# A nanobody against a DOMON domain from Leptolyngbyaceae

The surface that this nanobody covers, on a DOMON domain from Leptolyngbyaceae, is a patch of β-strands and the loops beside them. It mixes hydrophobic side chains with serines, threonines and acidic residues. All structures and effects on binding described here come from a computational model, and none is measured.

Target sequence: MIPFALTSLASAATFALKPFEATSETTDLALTATVVQDNNILSLSYLLTGDLSKVVIPKIGEAAQREDRLWEKTCFEFFIKMGTGRSAAYWEFNLSPNGGWNVFSLPGYRQKLKEERAFLQLPFSTQVSPETLRLEISVDIGVLRQQALVGRGQPLHMGVSAVILLLPHQESFWAIAHPAAQADFHHPDSFVITLAEITPSTS

Starting nanobody: QVQLVESGGGLVQAGGSLRLSCAASGFTIRLGYAAWYRQAPGKEREWVAAITGIFGSTKYADSVKGRFTISRDNAKNTVYLQMNSLKPEDTAVYYCYVATNREYWGQGTQVTVSA

Here is the predicted structure of the unmutated complex.
Amino acid sequence: MIPFALTSLASAATFALKPFEATSETTDLALTATVVQDNNILSLSYLLTGDLSKVVIPKIGEAAQREDRLWEKTCFEFFIKMGTGRSAAYWEFNLSPNGGWNVFSLPGYRQKLKEERAFLQLPFSTQVSPETLRLEISVDIGVLRQQALVGRGQPLHMGVSAVILLLPHQESFWAIAHPAAQADFHHPDSFVITLAEITPSTS
Amino acid sequence: QVQLVESGGGLVQAGGSLRLSCAASGFTIRLGYAAWYRQAPGKEREWVAAITGIFGSTKYADSVKGRFTISRDNAKNTVYLQMNSLKPEDTAVYYCYVATNREYWGQGTQVTVSA
């Protein structure tokens, strides 16, 4: 388990997401996420490549809206946690190719989620061709850093994952790390990216 | 404090062109989502085009594909909408929109396309 650290000044890294269980249906697919941090702006670009005819892609929408239960179909996700361990609070971001999104706050590992009201909008784009799906988002995480910094000064930790629904009825669970015996995107050891605190310049 | 200043609207004959500009302060166009919306009298505000943050992907409403182009100049912190082959149906107030987790709207600029 190798942690990754992103600096706060325009640093970028690309991560391969792996299916929890490789099958004949996942073998031809590749999924990456490029993560960029520039001060408080966190940007992600998911790139799914391969024969997408077997992937259930919800119909592409023109405007973002908050929705529930996005994970029941193809859904791109990332998590941001304040600190380490099972008792640390965290956020779950859900992004559907149809334009639907939600952000939940959880007070600890799989404790009852609650919609995060600091996010009134969450615009992102999805572009699809026969062989690629690209989903791109930029989000201001300053409000989350402020919550993490009150009284603590803790760095943020990030997990990146996706549910890819395959025809005819196969869910596949993709993540940078799968630390448990079952697919578990919420597992504390799956938050392998450290988002460095904003570091003032020397000037 | 975010400020958005639109310009470039006006009166134009059908088939003509206009270029709208939206200069931003307090919001970094390179890093956030930027878009144009429009609202015709008596209608709801509708999305027209968008350009994403650092990755720069563009997207268009079906009604304007092939006629409108969204772009930006990161050095000027400005978003543009090039509108070609204008139709009377494009008559509206056009609004600049920028967002990450909070949205900000410009004051709007009138575009009027005469037959």

Residues are numbered sequentially along each chain, without an antibody numbering scheme. At the start, the binder's CDR1 loop lies near target D38, I41 and P123. CDR2 covers the strands carrying T34, S45 and E136, and CDR3 reaches F119, Q121 and D140. Each design mutates the baseline, the highest-ranking sequence so far, and is compared with it.

## 1. Positions 53, 57 and 97

Changing G to S at position 53, S to H at position 57 and Y to H at position 97 weakens the modelled interaction. In the baseline, CDR2 residue S57 hydrogen-bonds to target E136, while G53 only grazes target S138 and Y97 of CDR3 grazes Q121. The mutant has no reliable pose. Histidine may be too bulky to replace the serine hydroxyl, but the three effects cannot be separated.

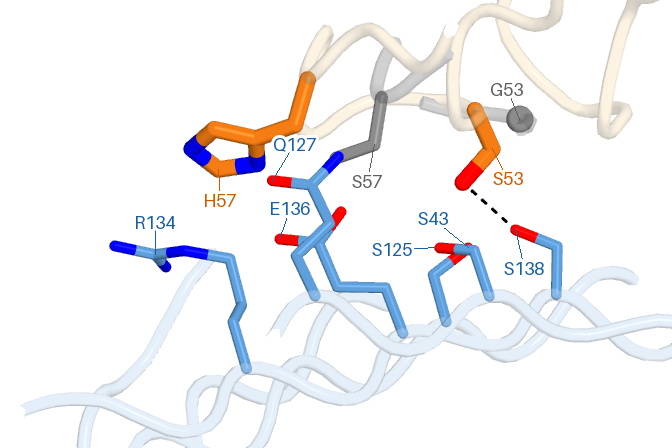
Binder mutations S57H and G53S near target E136 and S138, with old side chains gray, new ones orange and target residues blue. Here and below, any dashes link polar atoms that lie close in one sampled model; the discussion ignores those that don't recur across predictions.

## 2. Positions 33, 52 and 97

With Y to V at position 33, T to L at position 52 and Y to H at position 97, the design ranks far lower. Binder Y33, in CDR1, normally rests against target P123, and T52, in CDR2, hydrogen-bonds to E136. The model cannot place the mutant with confidence. Valine lacks a ring to lay against proline and leucine lacks a hydroxyl, so either could contribute.

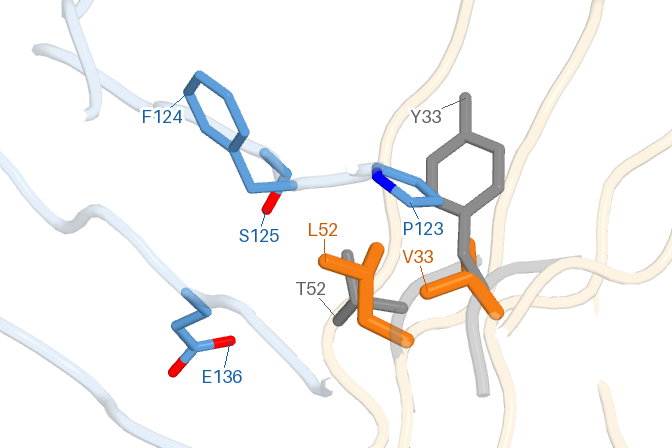
Binder mutations T52L and Y33V with target P123, F124, S125 and E136.

## 3. Positions 31, 55 and 101

Mutating L to G at position 31, F to M at position 55 and N to H at position 101 makes predicted affinity fall sharply. Each original residue serves a different CDR: L31 touches target D38 and I41, F55 spreads over the strands around T34 and S45, and N101 hydrogen-bonds to the backbone of L120 and D140. With all three disturbed, no dependable pose emerges and no single cause can be named.

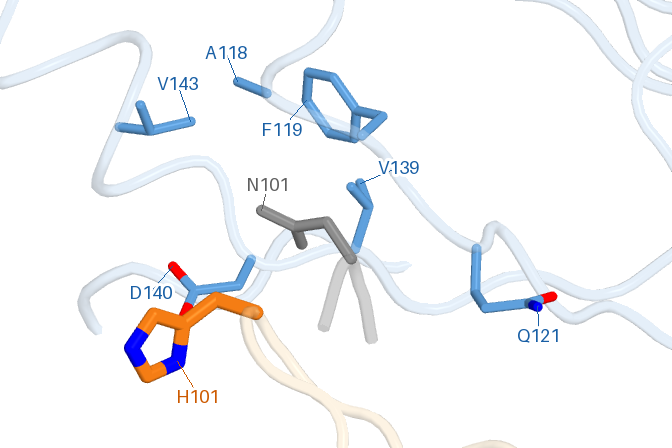
Binder mutation N101H, laid onto the baseline pose, near target F119, Q121 and D140.

## 4. Position 58

Replacing T with G at position 58 weakens the modelled interaction. This CDR2 residue hydrogen-bonds through its backbone to target Q127. Glycine could make the same bond, yet the pose becomes uncertain. The β-branched threonine may help hold the backbone extended, where glycine lets it wander.

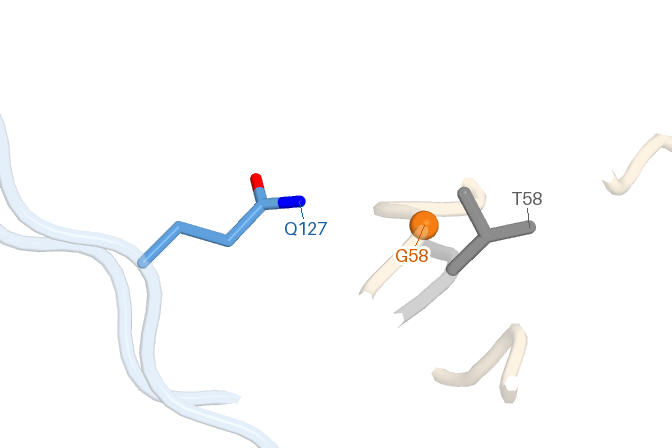
Binder mutation T58G beside target Q127.

## 5. Position 55

A change of F to Y at position 55 raises predicted affinity. The phenylalanine lies across target T34, V36, S43, L44, S45 and E136. Tyrosine stays against T34, S45 and E136, reaches R134, and adds a hydrogen bond to T34 and another from its backbone to E136. A ring with a polar tip plausibly suits this partly polar surface.

Other binder residues adjust: L31 gains contact with target V36 and a backbone hydrogen bond to S43, and T52 switches its hydrogen bond from E136 to S125. This design becomes the baseline.

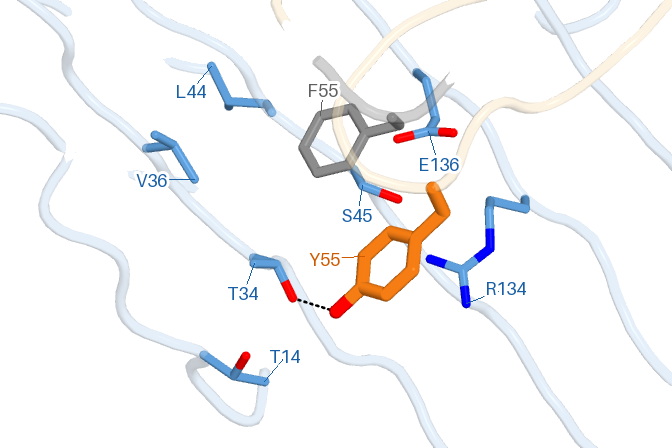
Binder mutation F55Y among target T34, S45, R134 and E136.

## 6. Positions 55, 101 and 103

The combination of Y to F at position 55, N to S at position 101 and E to Q at position 103 ranks far lower. It removes the hydroxyl that bonds to target T34, shortens the residue that meets F119 and D140, and neutralizes the one beside Q121. No trustworthy pose results. Since the starting design docks with F55, the CDR3 mutations probably share responsibility.

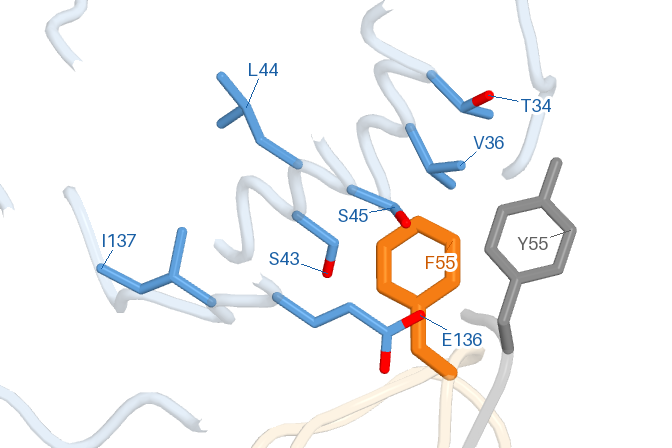
Binder mutation Y55F with target T34, S45 and E136.

## 7. Positions 57, 97 and 102

When S to W at position 57 joins Y to W at position 97 and R to Y at position 102, the modelled interaction gets much weaker. Binder S57 bonds to target E136 through both side chain and backbone, whereas tryptophan leans on Q127 and R134 and makes neither bond. W97 gives up the tyrosine's hydrogen bond to Q121, though Y102 gains contact with D140. Binder Y55 also loses its backbone bond to E136. Together, the added rings seem a poor exchange for these hydrogen bonds.

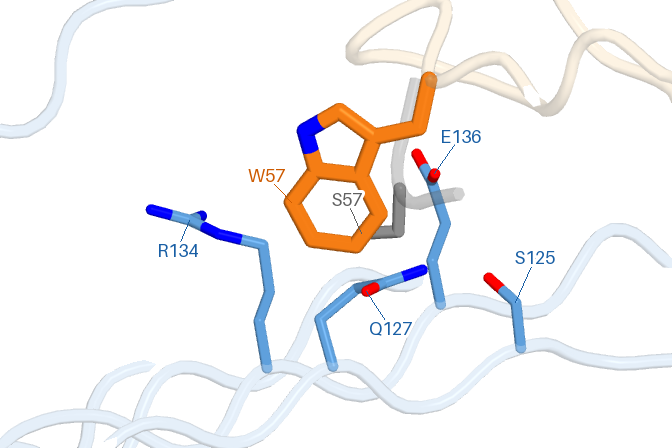
Binder mutation S57W near target Q127, R134 and E136.

## 8. Position 52

Predicted affinity falls on changing T to V at position 52. Valine has nearly the shape of threonine and still touches target S125 and E136, but it cannot hydrogen-bond to S125. This close comparison suggests that the hydroxyl itself is useful between two polar target residues.

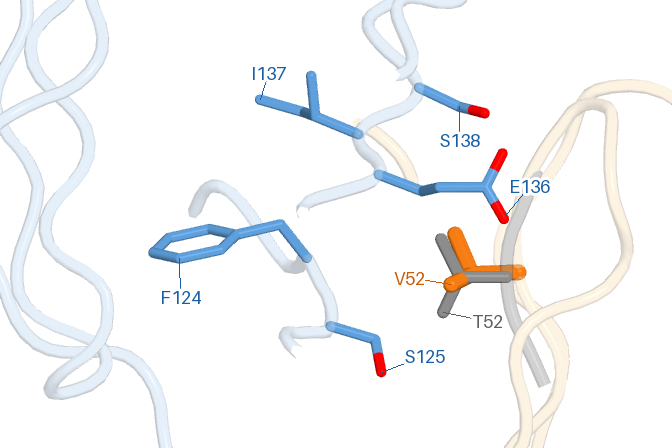
Binder mutation T52V beside target S125 and E136.

## 9. Position 97

Exchanging Y for R at position 97 leaves the ranking essentially unchanged. Both side chains hydrogen-bond to target Q121, so a long polar residue appears able to stand in for the ring. The baseline keeps tyrosine.

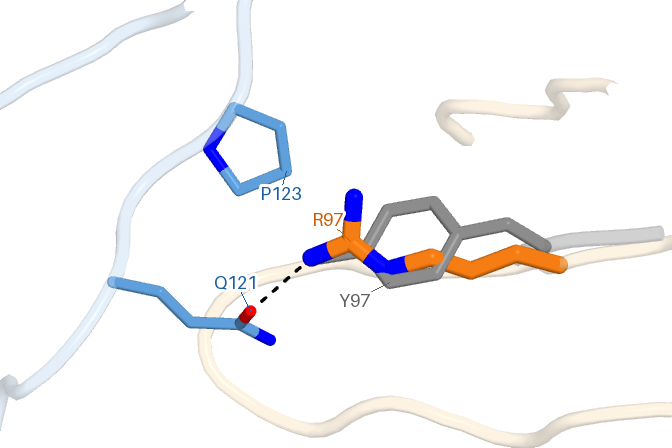
Binder mutation Y97R with target Q121 and P123.

## 10. Position 55

Going from Y to W at position 55 makes the modelled interaction weaker. Tryptophan covers target V36, S43, L44, S45 and E136, but loses the contact with R134 and the hydrogen bonds to T34 and E136. Binder N101 regains a backbone bond to target L120, while L31 and T52 lose their bonds to S43 and S125. The larger ring apparently seats CDR2 less favorably.

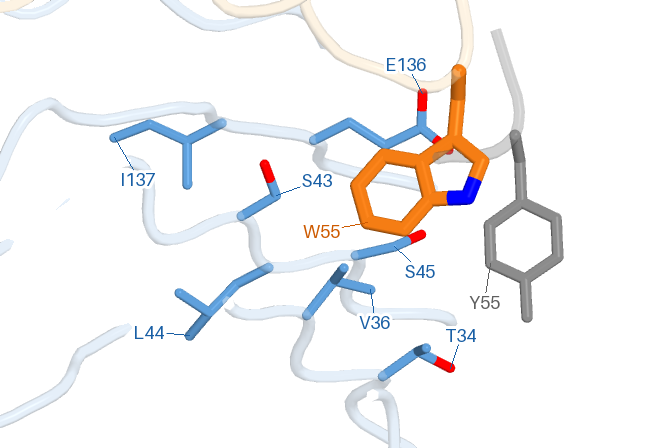
Binder mutation Y55W over target V36, S43, S45 and E136.

## 11. Positions 28, 54 and 100

A design with T to I at position 28, I to K at position 54 and T to S at position 100 ranks far lower. In the baseline, binder T28 only brushes target D38, I54 sits against T34, V36 and S43, and T100 against S138, V139 and D140. The mutant's placement is unresolved. A charge beside V36 or a missing methyl beside V139 could each be costly.

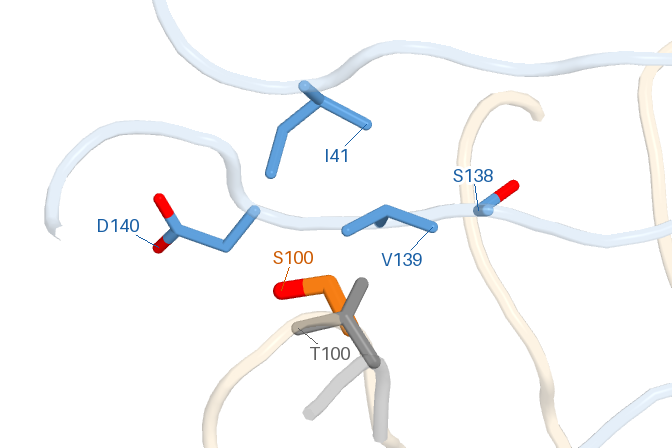
Binder mutation T100S, laid onto the baseline pose, near target S138, V139 and D140.

## 12. Position 31

Substituting T for L at position 31 causes a large fall in predicted affinity. Leucine contacts target V36 and D38, with backbone hydrogen bonds to S43 and S138. Threonine bonds to both serines through its side chain and keeps the backbone bond to S138, but leaves V36 and D38. Binder T100 also loses contact with S138 and V139, and T52 its bond to S125. The new polar bonds do not seem to replace leucine's nonpolar bulk.

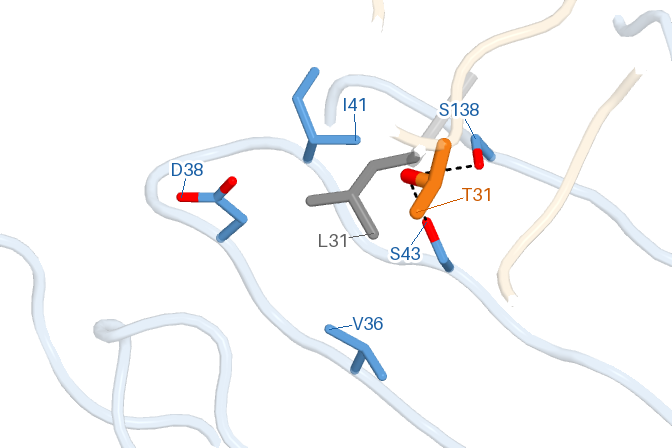
Binder mutation L31T among target V36, D38, I41, S43 and S138.

## 13. Positions 32, 34 and 55

Combining G to L at position 32, A to K at position 34 and Y to F at position 55 makes the modelled interaction much stronger. In CDR1, G32 hardly reaches target S138, whereas leucine settles against I41, a natural hydrophobic partner. Neither alanine nor lysine at binder position 34 makes a lasting target contact. F55 keeps the tyrosine's contacts apart from the hydrogen bond to target T34. Binder L31 now rests against S43, giving up its backbone bond there and its contacts with V36 and D38.

Because F55 restores the starting residue, the gain over the start belongs to L32 and K34 as a pair. The I41 contact is the visible explanation, but an indirect effect of lysine cannot be excluded. All three mutations enter the baseline.

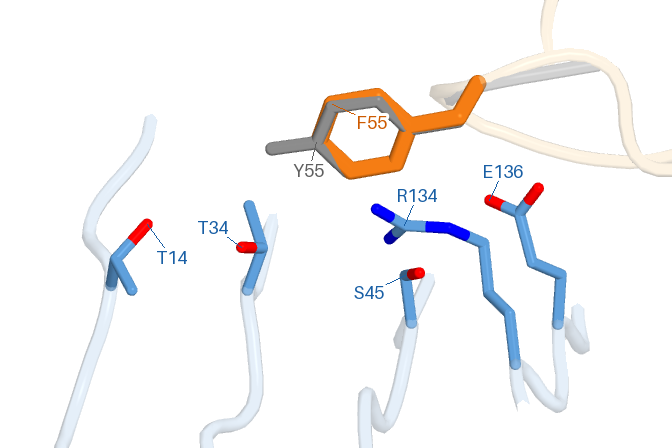
Binder mutation Y55F against target T34, S45, R134 and E136.

## 14. Positions 33, 100 and 101

Predicted affinity falls steeply with Y to L at position 33, T to A at position 100 and N to G at position 101. Binder Y33 now touches both P123 and F124 of the target, T100 meets S138 and V139, and N101 lies against F119 and bonds to Q121 and D140. The model finds no convincing pose for the mutant. All three replacements are smaller and probably strip away contact surface, in unknown proportions.

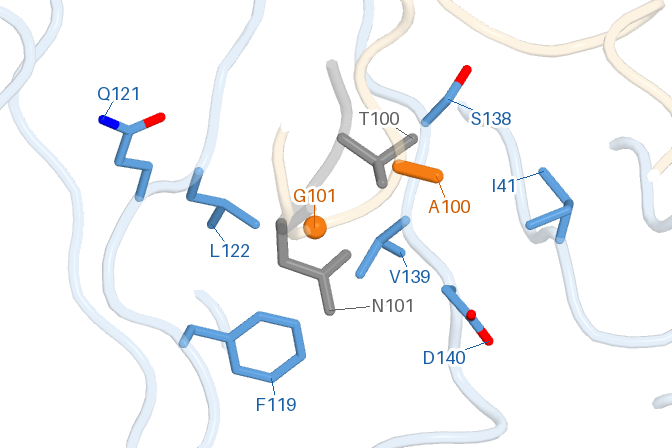
Binder mutations N101G and T100A near target F119, Q121, V139 and D140.

## 15. Position 100

On its own, T to A at position 100 ranks far lower. Alanine still touches target S138 and V139, so the local contacts do not explain the size of the effect. Elsewhere, binder Y33 loses target F124, T52 loses its bond to S125, and L31 shifts back toward V36 and D38. Threonine may help set how the whole nanobody sits.

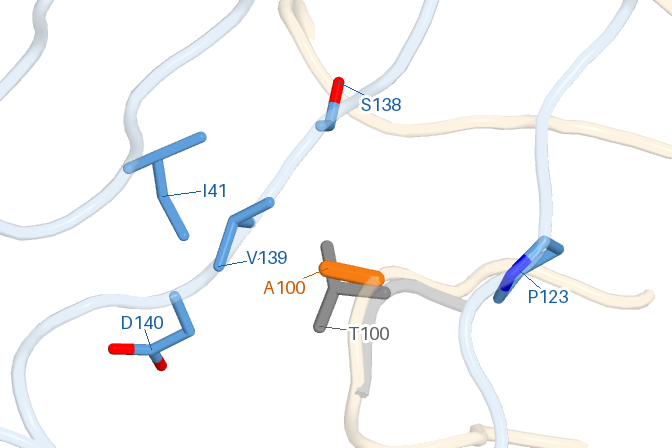
Binder mutation T100A beside target S138 and V139.

## 16. Position 100

Changing T to Q at position 100 also weakens the modelled interaction greatly. Glutamine is polar but longer and more flexible, and the model no longer settles on a pose. Taken with alanine, this suggests that the space beside target S138 and V139 suits threonine's compact, branched shape.

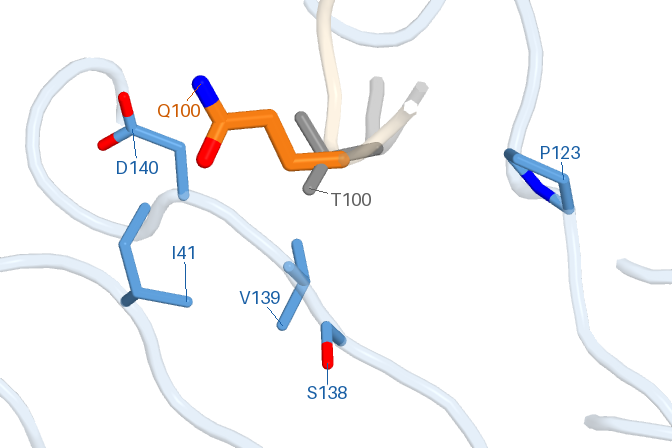
Binder mutation T100Q near target S138, V139 and D140.

## 17. Position 55

With F to L at position 55, predicted affinity drops a long way. Leucine retains contact with target R134 and the backbone bond to E136, but no longer lies against T34, S45 or E136. Binder T52 and G53 gain bonds to E136, while Y33 loses F124 and framework residue W47 loses E62. Hydrophobicity alone seems insufficient here, and a flat ring probably covers the strands better.

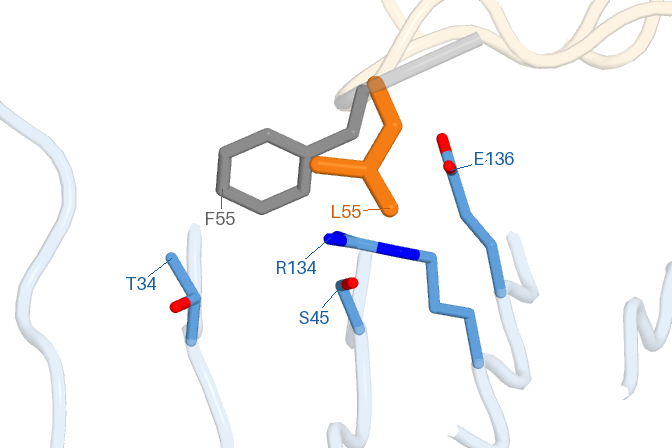
Binder mutation F55L with target T34, S45, R134 and E136.

## 18. Positions 33, 52 and 55

Mutating Y to N at position 33, T to N at position 52 and F to Y at position 55 gives a far lower ranking. The pose shifts, and neither asparagine holds on to the target, leaving behind the former contacts with P123, F124, S125 and E136. Y55 moves away from T34 and S45 to bond with the backbone of T126 and Q127. Binder F27 and T28 pick up target I41 and D38, while L31 loses I41, S43 and S138. Tyrosine is favorable in design 5, so the asparagines are the likelier cause, though the combination does not prove it.

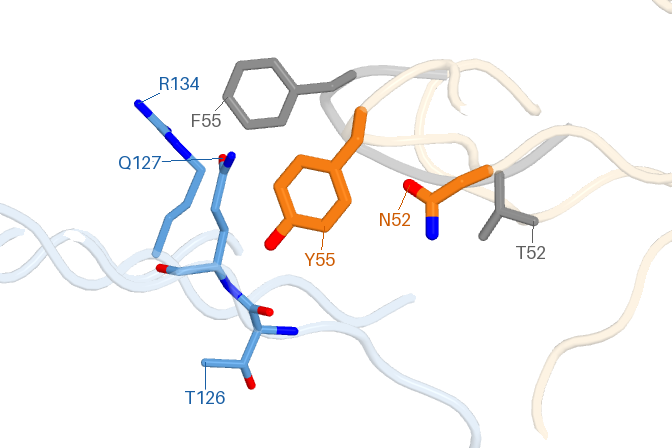
Binder mutations F55Y and T52N, with the baseline binder laid onto the new pose, near target T126, Q127 and R134.

## What the target asks of a binder

Design 13 ranks highest, far above the start, and has a confidently predicted interface. Its net mutations are G to L at position 32 and A to K at position 34.

Final nanobody: QVQLVESGGGLVQAGGSLRLSCAASGFTIRLLYKAWYRQAPGKEREWVAAITGIFGSTKYADSVKGRFTISRDNAKNTVYLQMNSLKPEDTAVYYCYVATNREYWGQGTQVTVSA

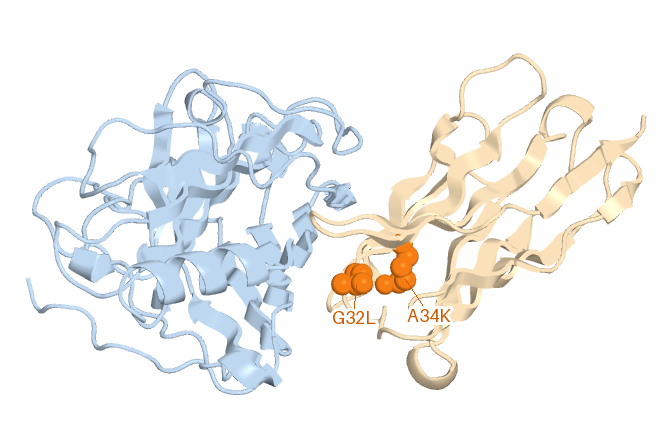
The final complex, with the target pale blue, the binder pale orange and side chains that differ from the start as orange spheres.

In CDR1, the predictions favor leucine at position 31, near target I41 and S43, and the pairing of L32 with K34, of which only the leucine touches the target. Y33 covers target P123 and F124, although it is never mutated alone.

In CDR2, they favor a six-membered aromatic ring at position 55, over target T34, S45, R134 and E136. Tyrosine outranks phenylalanine in the starting background, but is not tested alone alongside L32 and K34. Threonine is preferred at position 52 for its apparent bond to S125, and at position 58 beside Q127. Binder I54 through S57 surround target E136 with hydrogen bonds that look worth preserving.

In CDR3, the predictions favor threonine at position 100, against target S138 and V139. N101 links F119, Q121 and D140, though evidence for its importance comes only from combined mutations. Position 97 accepts tyrosine or arginine.

The model argues against threonine at position 31, valine at 52, leucine or tryptophan at 55, glycine at 58, and alanine or glutamine at 100. Overall, it favors nonpolar cover around target I41, a well-sized ring on the strands, and small polar side chains where hydrogen-bond partners lie close.